# Substitutions in an antibody Fv against a periplasmic divalent cation tolerance protein

The target was the periplasmic divalent cation tolerance protein from Alteromonadaceae.

Target sequence: MSSQFCIVLTTCPTKKQAEKIASELVNLKLAACVQISQPISSFYHWEDEIVTDSEMHLVIKTMSNKLEQAYKLTLSMHPYDIPQWIILDNVSSSESYLNWIKSSLK

Starting Fv, numbered sequentially along each chain: VH: QVQLQESGPGLVKPSETLSLTCTVSGFSVSDYSLHWVRQAPGKGLEWLGVIRFLGDTVYNTPFTSRLTISVDTSKNQFSLKLSSVTAADTAVYYCARQHRYYLYHWGQGTLVTVSS VL: EIVLTQSPDFQSVTPKEKVTITCRASQSDDIVLHWYQQKPDQSPKLLIKPRDKLLSGIPSRFSGSGSGTDFTLTINSLEAEDAATYYCQQTWGPYWTFGQGTKLEIK

Predicted complex (target, then binder):
């Protein structure tokens, strides 16, 4: 099956750490674009309490044939024990944007 | 509840391999990133390395040639081997479980003395 | 490689005093800093997560602050049980570093 456009959602504890991951993914052509949000609040259970963390949200625009290498690179730089890695596959886009993504990953 | 306990010989001869085991309960070793930290008598904490949940290891730079951290899933244990030890390796050795980017659960520590 | 330098190495303290311990990072890149307490003959205990959030069960007399390269741990009204060694710790990617420690003893 040929490579398809996909989006990966991940988080990171600080803006600088997020920028480092984003820069390396783009520099190594494992992502065409990485978008970093303003800080978000994350709520979850831990040790029988609901805890909150503040963290950066990253949206990674890439192709499916880059996913394994992108994940390994991100893990190699990530401070979390189990970093979020949510893959939205079979993503549609305008033809011109998809062409730009493909050319950026050559 | 989550528990970690170090075990191994309390005395190791110079030039030999220091070998420790951390036995865990309340979780599976394969699901978490697991650390070794040591503390020489009267000194501070020194991070040795981690085995991450995918089985890959990251070692503190001075130890990259001597340190091996491994997991035994069947026994729910992870281990430390430090080769070519000297008196400078005398320390209390701790195992610890990572949560996000900090160490919350620690073992009680075990003293290993390197002496003739 | 980030080095954490704590100050002071040792401090003799009196109950009820305000105590401040500092941790300085060798680089100014947005680091993630934690504080640990280690009482004699005990394992280290996490006190403060990044952004100065106390863990559940930690007395409110403990607080953390700082940004960039300079971070502080403050004990506003020291109690005898706070005599311990305090460590800062940072994570950059998968690498971990501890400060050398600050020992507080009761005068």
């Amino acid at each position: 099956m040929s490579s398809q456009f996909c989006i990966v959602l991940t988080t990171c504890p600080t803006k600088k750490q997020a920028e480092k991951i984003a820069s390396e993914l783009v520099n190594l052509k494992l992502a065409a674009c990485v978008q970093i949000s303003q800080p978000i609040s994350s709520f979850y259970h831990w040790e029988d309490e609901i805890v909150t963390d503040s963290e950066m949200h990253l949206v990674i625009k890439t192709m499916s044939n880059k996913l394994e290498q992108a994940y390994k690179l991100t893990l190699s730089m990530h401070p979390y024990d189990i970093p979020q890695w949510i893959i939205l596959d079979n993503v549609s886009s305008s033809e011109s944007y998809l062409n730009w993504i493909k050319s950026s990953l050559k | 509840q989550v528990q970690l306990q170090e075990s191994g010989p309390g005395l190791v001869k110079p030039s030999e391999t220091l070998s420790l085991t951390c036995t865990v309960s309340g979780f599976s070793v394969s699901d978490y990133s697991l650390h070794w930290v040591r503390q020489a008598p009267g000194k501070g904490l020194e991070w040795l390395g981690v085995i991450r949940f995918l089985g890959d290891t990251v070692y503190n730079t001075p130890f990259t040639s001597r340190l091996t951290i491994s997991v035994d899933t069947s026994k729910n244990q992870f281990s430390l081997k430090l080769s070519s030890v000297t008196a400078a390796d005398t320390a209390v050795y701790y195992c610890a479980r990572q949560h996000r980017y900090y160490l919350y659960h620690w073992g009680q520590g075990t003293l290993v003395t390197v002496s003739s | 490689e980030i080095v954490l330098t704590q100050s002071p190495d040792f401090q003799s303290v009196t109950p009820k005093e305000k105590v401040t311990i500092t941790c300085r990072a060798s680089q100014s890149d947005d680091i993630v800093l934690h504080w640990y307490q280690q009482k004699p003959d005990q394992s280290p205990k996490l006190l403060i997560k990044p952004r100065d959030k106390l863990l559940s069960g930690i007395p409110s007399r403990f607080s953390g602050s700082g940004s960039g390269t300079d971070f502080t741990l403050t004990i506003n009204s020291l109690e005898a049980e706070d005599a311990a060694t305090y460590y800062c710790q940072q994570t950059w990617g998968p690498y971990w570093t501890f400060g050398q420690g600050t020992k507080l003893e009761i005068k």

All structures and effects described here were computed, and none was confirmed by experiment.

Variant 1. The binder bearing heavy Tyr102→Trp / light Val32→Leu was predicted to engage the target more tightly than the starting design did. Heavy Trp102 lay against target Trp46, as the tyrosine had, while the longer light Leu32 kept target Pro13 and also reached Thr14. Target Asp53 exchanged its salt bridge with light Lys49 for one with light Arg51 and gained a hydrogen bond from heavy Tyr101. Larger nonpolar side chains may have filled the interface better, though neither substitution was tested alone. This variant became the parent.

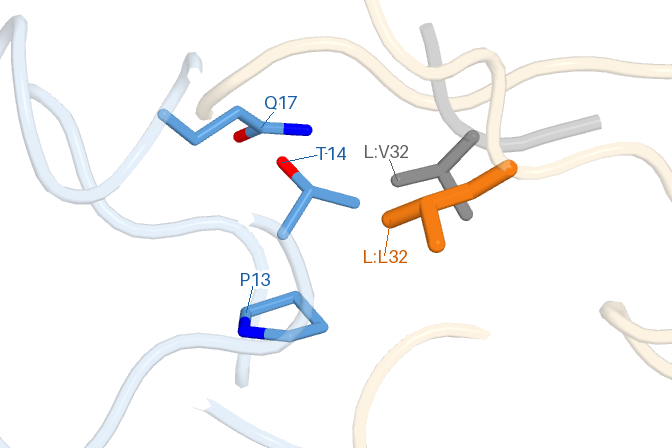
Light Val32→Leu beside target Pro13, Thr14 and Gln17, with the old side chain in gray, the new one in orange and target residues in blue. The close-ups each come from a single predicted structure, whose polar contacts are dashed; the text counts only contacts that most of the models share.

Variant 2. Calculations indicated that light Asp30→Pro / light Trp92→Met disfavored complex formation. Light Asp30 had touched target Thr14 and Lys16 and hydrogen-bonded to the Lys16 backbone; proline rested against Lys16 and Gln17 without that bond. Light Trp92 had covered target Lys16 and Gln17, whereas methionine found no lasting partner. Either loss could have been responsible, and the parent was kept.

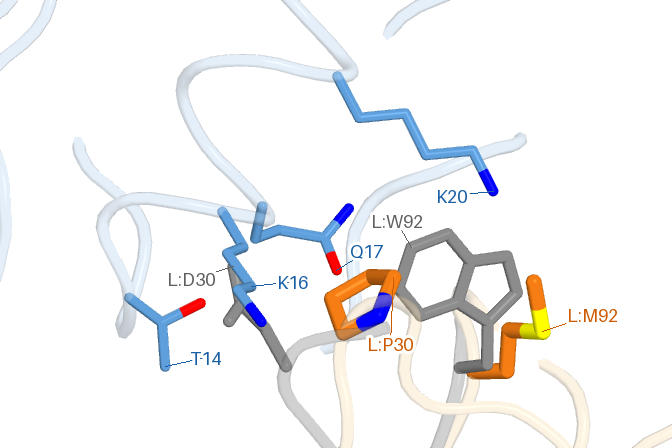
Light Asp30→Pro / light Trp92→Met near target Thr14, Lys16, Gln17 and Lys20, with the old binder superimposed on the new pose.

Variant 3. Heavy Arg100→Gly rendered the binder, as modelled, less potent at binding than the parent. This CDR-H3 arginine had formed salt bridges with target Asp53 and Glu55, and had both leaned on and hydrogen-bonded to Tyr44 and Tyr80. Glycine retained only a main-chain hydrogen bond to target Asp81. Emptying this acidic, aromatic site probably explained the decline, and arginine stayed.

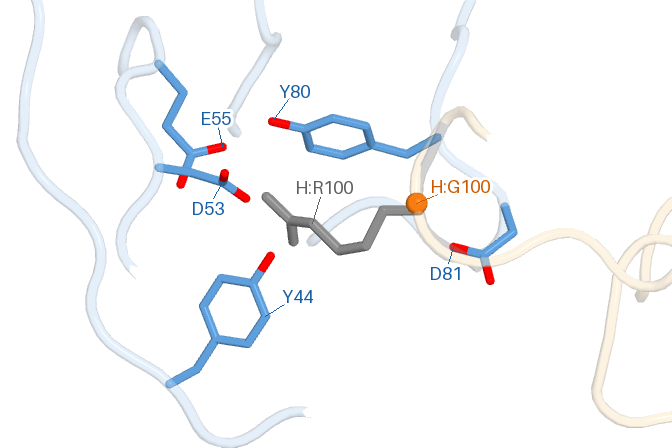
Heavy Arg100→Gly among target Tyr44, Asp53, Glu55, Tyr80 and Asp81.

Variant 4. For heavy Phe53→Ile / heavy Arg100→Val, the prediction was impaired binding. Heavy Ile53 held target Ile82 but lost Leu75. Heavy Val100 preserved the backbone bonds to target Asp81 and contact with Tyr80, but could supply neither the salt bridges nor the side-chain hydrogen bonds. Variant 3 made the missing arginine the likelier cause, and neither substitution was carried forward.

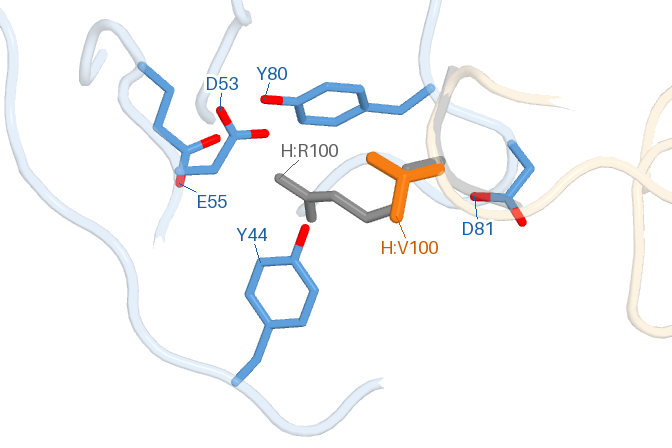
Heavy Arg100→Val with target Tyr44, Asp53, Glu55, Tyr80 and Asp81.

Variant 5. The model suggested that heavy Phe53→Val left affinity about where it was. Like isoleucine, valine at this CDR-H2 position kept target Ile82 and gave up Leu75. The aromatic ring therefore seemed dispensable, which pointed further toward heavy position 100 as the problem in variant 4. The parent was unchanged.

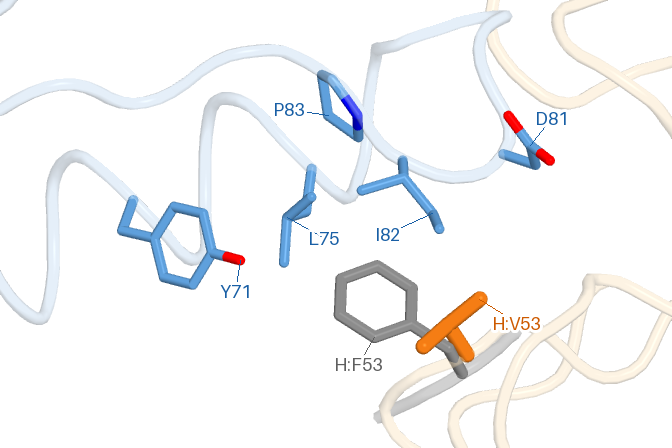
Heavy Phe53→Val near target Tyr71, Leu75, Asp81, Ile82 and Pro83.

Variant 6. The binder bearing light Gly93→Ile was expected to engage the target less tightly than the parent. The glycine backbone in CDR-L3 had hydrogen-bonded to target Gln17. Isoleucine instead met target Met77, His78 and Pro79, while neighboring light Pro94 lost its hold on Ser76 and Met77. The added bulk may have shifted the loop at a cost that the new contacts did not repay. Glycine was retained.

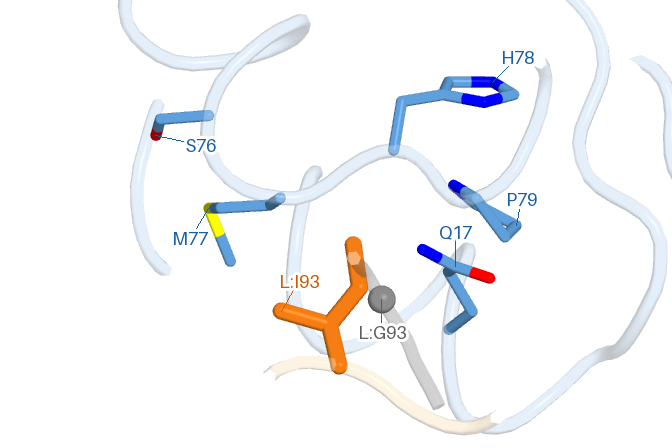
Light Gly93→Ile with target Gln17, Ser76, Met77, His78 and Pro79.

Variant 7. Light Pro94→Leu was calculated to disfavor complex formation. Proline had rested on target Ser76 and Met77 at the end of a helix, and leucine kept only Ser76. Other losses included a hydrogen bond from heavy Arg52 to the target His78 backbone. The rigid proline ring may have helped to shape CDR-L3, and it stayed in the parent.

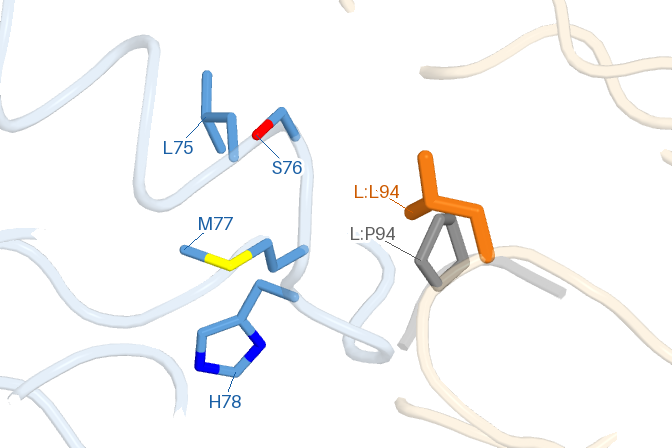
Light Pro94→Leu beside target Leu75, Ser76, Met77 and His78.

Variant 8. Heavy Tyr104→Phe left the binder about as potent as the parent in predicted binding. Both rings sat against target Trp46 and Glu47, so the tyrosine hydroxyl appeared to add little. The substitution was not adopted.

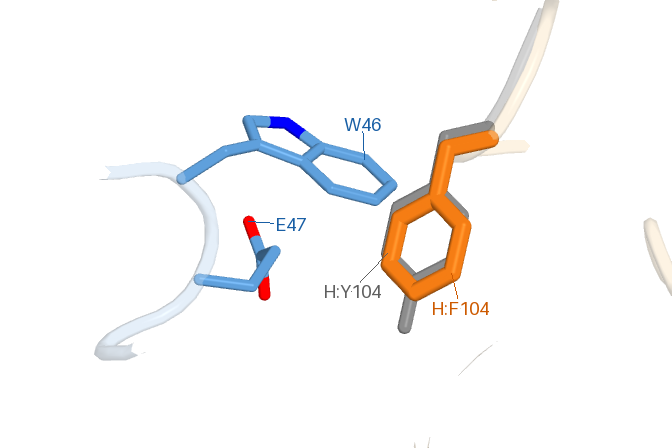
Heavy Tyr104→Phe next to target Trp46 and Glu47.

Variant 9. Model output for light Pro94→Tyr showed impaired binding. Tyrosine kept both target Ser76 and Met77, so the local contacts did not explain the result. Farther away, heavy Trp102 lost target Trp46 and heavy His105 gained a hydrogen bond to target Glu47. Together with variant 7, this suggested a role for proline's backbone constraint, and proline was again kept.

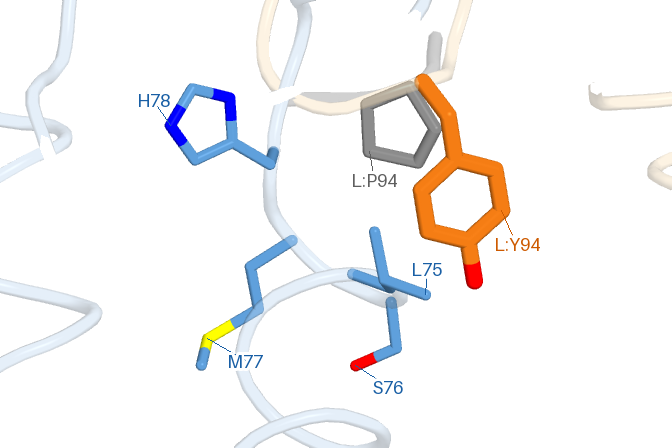
Light Pro94→Tyr beside target Leu75, Ser76, Met77 and His78.

Variant 10. According to the model, heavy Asp31→Glu left affinity essentially as before. Either acid at this CDR-H1 position only grazed target Ile82, consistent with a peripheral role. The salt bridge between light Arg51 and target Asp53 disappeared without evident cost. The parent stood.

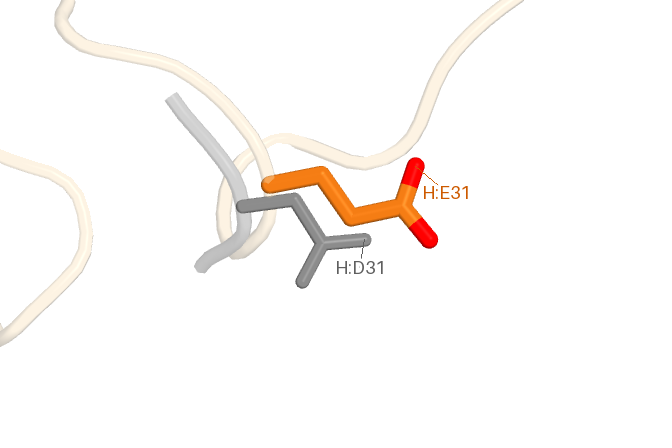
Heavy Asp31→Glu, with no target residue near enough to be drawn.

Variant 11. The binder bearing light Thr91→Val was predicted to engage the target more tightly than the parent. Both residues touched target Pro79 and hydrogen-bonded through their backbone to Gln17, and the only added contact was between heavy Tyr101 and target Asp53. Valine resembles threonine in shape but carries a methyl in place of the hydroxyl, which may have better suited the nonpolar proline ring. This variant became the parent.

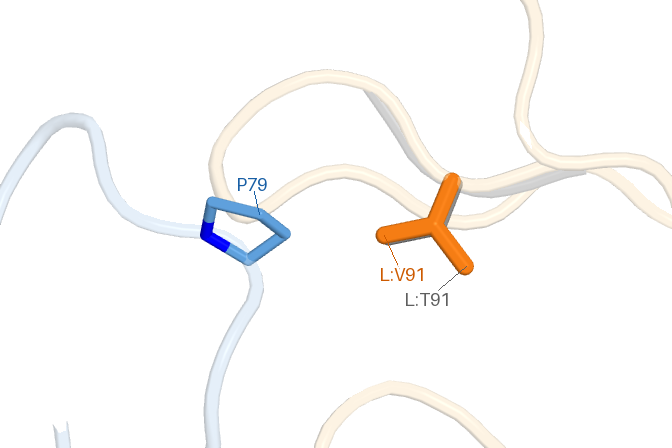
Light Thr91→Val next to target Pro79.

Variant 12. Calculations indicated that heavy Arg100→Ser disfavored association with the target. Serine maintained the backbone bonds to target Asp81 but lost Tyr44, Tyr80 and the salt bridge to Glu55. A short polar group apparently could not stand in for a long cationic one, and the substitution was dropped.

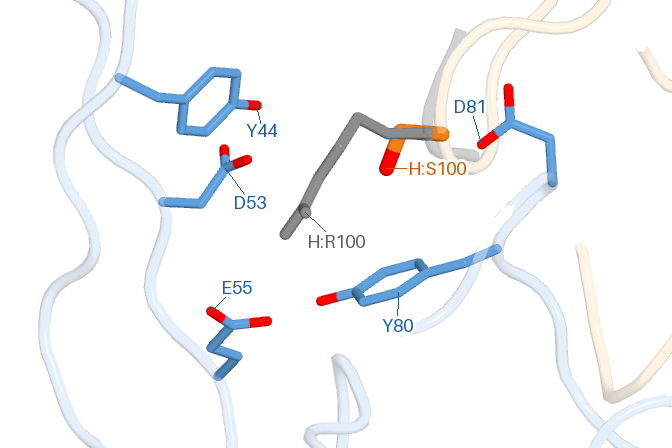
Heavy Arg100→Ser among target Tyr44, Asp53, Glu55, Tyr80 and Asp81.

Variant 13. Light Asp30→Arg made the Fv a less potent binder than the parent in the model. The contact with target Thr14 and the hydrogen bond to the Lys16 backbone were lost, and arginine merely brushed Lys16. A small carboxylate can accept hydrogen bonds from the exposed amides at the start of a helix, whereas arginine cannot and may also have been repelled by target Lys15 and Lys16. Aspartate stayed.

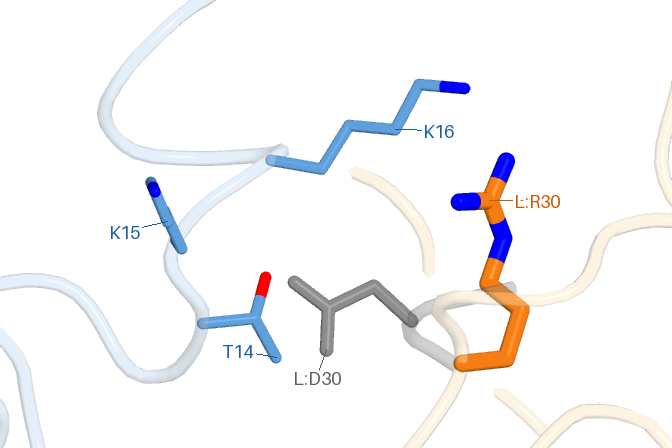
Light Asp30→Arg near target Thr14, Lys15 and Lys16.

Variant 14. For heavy Leu54→Asn / heavy Arg100→Lys, computed binding was roughly unaltered. Heavy Leu54 had contacted target Tyr71 and Leu75, while asparagine scarcely reached Leu75. Heavy Lys100 lost the hydrogen bond to target Tyr80 but still lay along Tyr44 and Tyr80 and paired with Glu55. Length and positive charge thus seemed to be the main requirements, although the two substitutions could have offset each other. Neither was adopted.

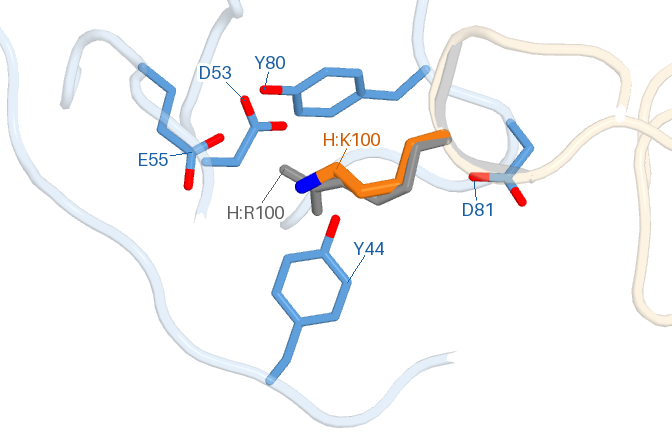
Heavy Arg100→Lys with target Tyr44, Asp53, Glu55, Tyr80 and Asp81.

Variant 15. The model suggested that light Trp92→Ala left affinity lower than before. The indole had spanned target Lys16 and Gln17, and alanine, like methionine in variant 2, made no stable contact. A broad ring was probably needed to cover these long helical side chains, and tryptophan was retained.

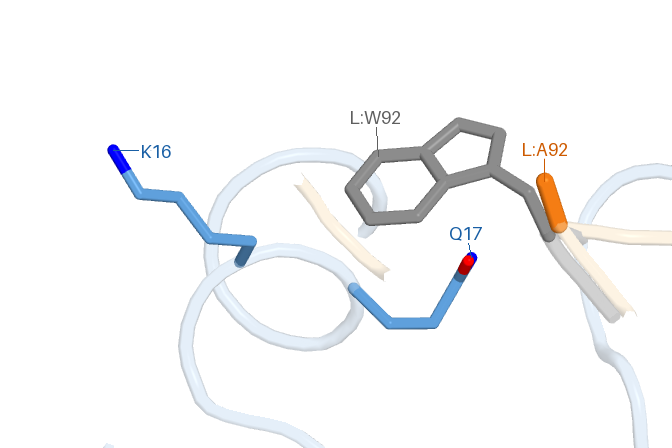
Light Trp92→Ala beside target Lys16 and Gln17.

Variant 16. The binder bearing light Ser56→Asn / light Gly93→Leu was predicted to engage the target far less tightly than the parent. Light Asn56 kept the hydrogen bond to target Glu49 and added packing against it. Light Leu93, like isoleucine earlier, traded the backbone bond to target Gln17 for contacts with Met77, His78 and Pro79. Distant contacts also lapsed, including that of heavy Ser33 with target Asp81. The resemblance to variant 6 implicated leucine without excluding an effect of asparagine, and both were discarded.

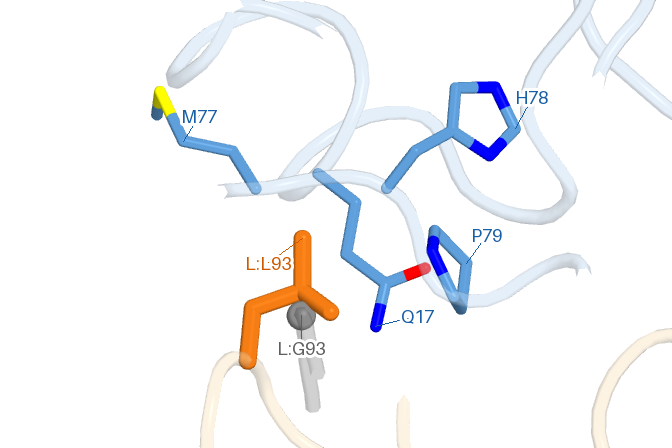
Light Gly93→Leu with target Gln17, Met77, His78 and Pro79.

Variant 17. Heavy His99→Phe was calculated to favor complex formation. Histidine had touched only target Trp46, whereas phenylalanine engaged Tyr44 as well. Heavy Trp102 also gained target Tyr44, and light Leu55 reached target Trp46. The less polar ring may have knit these residues into a tighter hydrophobic cluster. This variant became the parent.

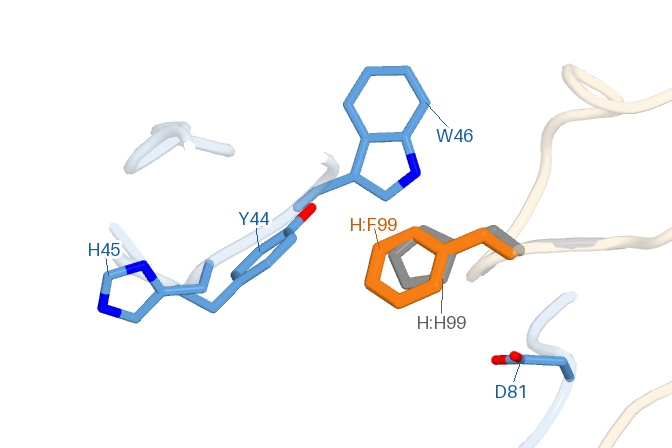
Heavy His99→Phe near target Tyr44, His45, Trp46 and Asp81.

Variant 18. Heavy Phe99→Arg was expected to render the binder less potent at binding than the parent. Arginine kept target Trp46 and formed a salt bridge with Glu47, but both it and heavy Trp102 were out of contact with target Tyr44. The new ion pair apparently did not make up for the lost aromatic packing, so phenylalanine stayed.

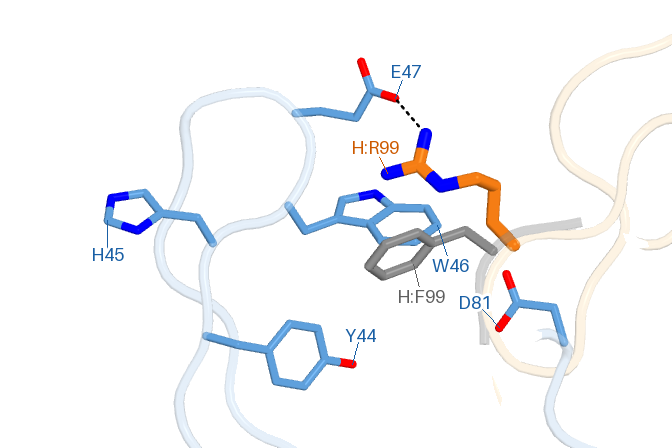
Heavy Phe99→Arg near target Tyr44, His45, Trp46, Glu47 and Asp81.

The best design was variant 17, which carried heavy His99→Phe / heavy Tyr102→Trp / light Val32→Leu / light Thr91→Val. Its predicted binding was far better than that of the starting Fv, and its interface was modelled with confidence.

Final sequence: VH: QVQLQESGPGLVKPSETLSLTCTVSGFSVSDYSLHWVRQAPGKGLEWLGVIRFLGDTVYNTPFTSRLTISVDTSKNQFSLKLSSVTAADTAVYYCARQFRYWLYHWGQGTLVTVSS VL: EIVLTQSPDFQSVTPKEKVTITCRASQSDDILLHWYQQKPDQSPKLLIKPRDKLLSGIPSRFSGSGSGTDFTLTINSLEAEDAATYYCQQVWGPYWTFGQGTKLEIK

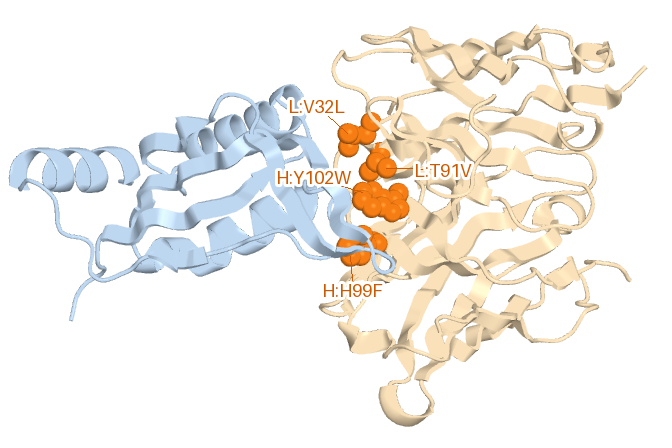
The whole final complex, with the target in pale blue, the binder in pale orange and side chains that differ from the start as orange spheres.

The predictions favored an interface anchored by CDR-H3. Heavy position 100 called for a long cationic side chain that reached target Glu55 alongside Tyr44 and Tyr80, with its backbone bonded to Asp81. Arginine served, and lysine appeared tolerable. The target patch of Tyr44 and Trp46 suited aromatic partners, with phenylalanine preferred at heavy 99 and either tyrosine or phenylalanine at heavy 104. Heavy Trp102 and light Leu32 were favored as a pair, while heavy 31 and 53 allowed some change.

On the light chain, the predictions favored Asp30 and Trp92 against the target helix bearing Lys16 and Gln17, and nonpolar light Val91 against target Pro79. They argued against short, uncharged residues at heavy 100, arginine at heavy 99 or light 30, and removal of the ring at light 92. They also disfavored replacing light Pro94 or putting a bulky side chain in place of light Gly93, even when that side chain made new contacts.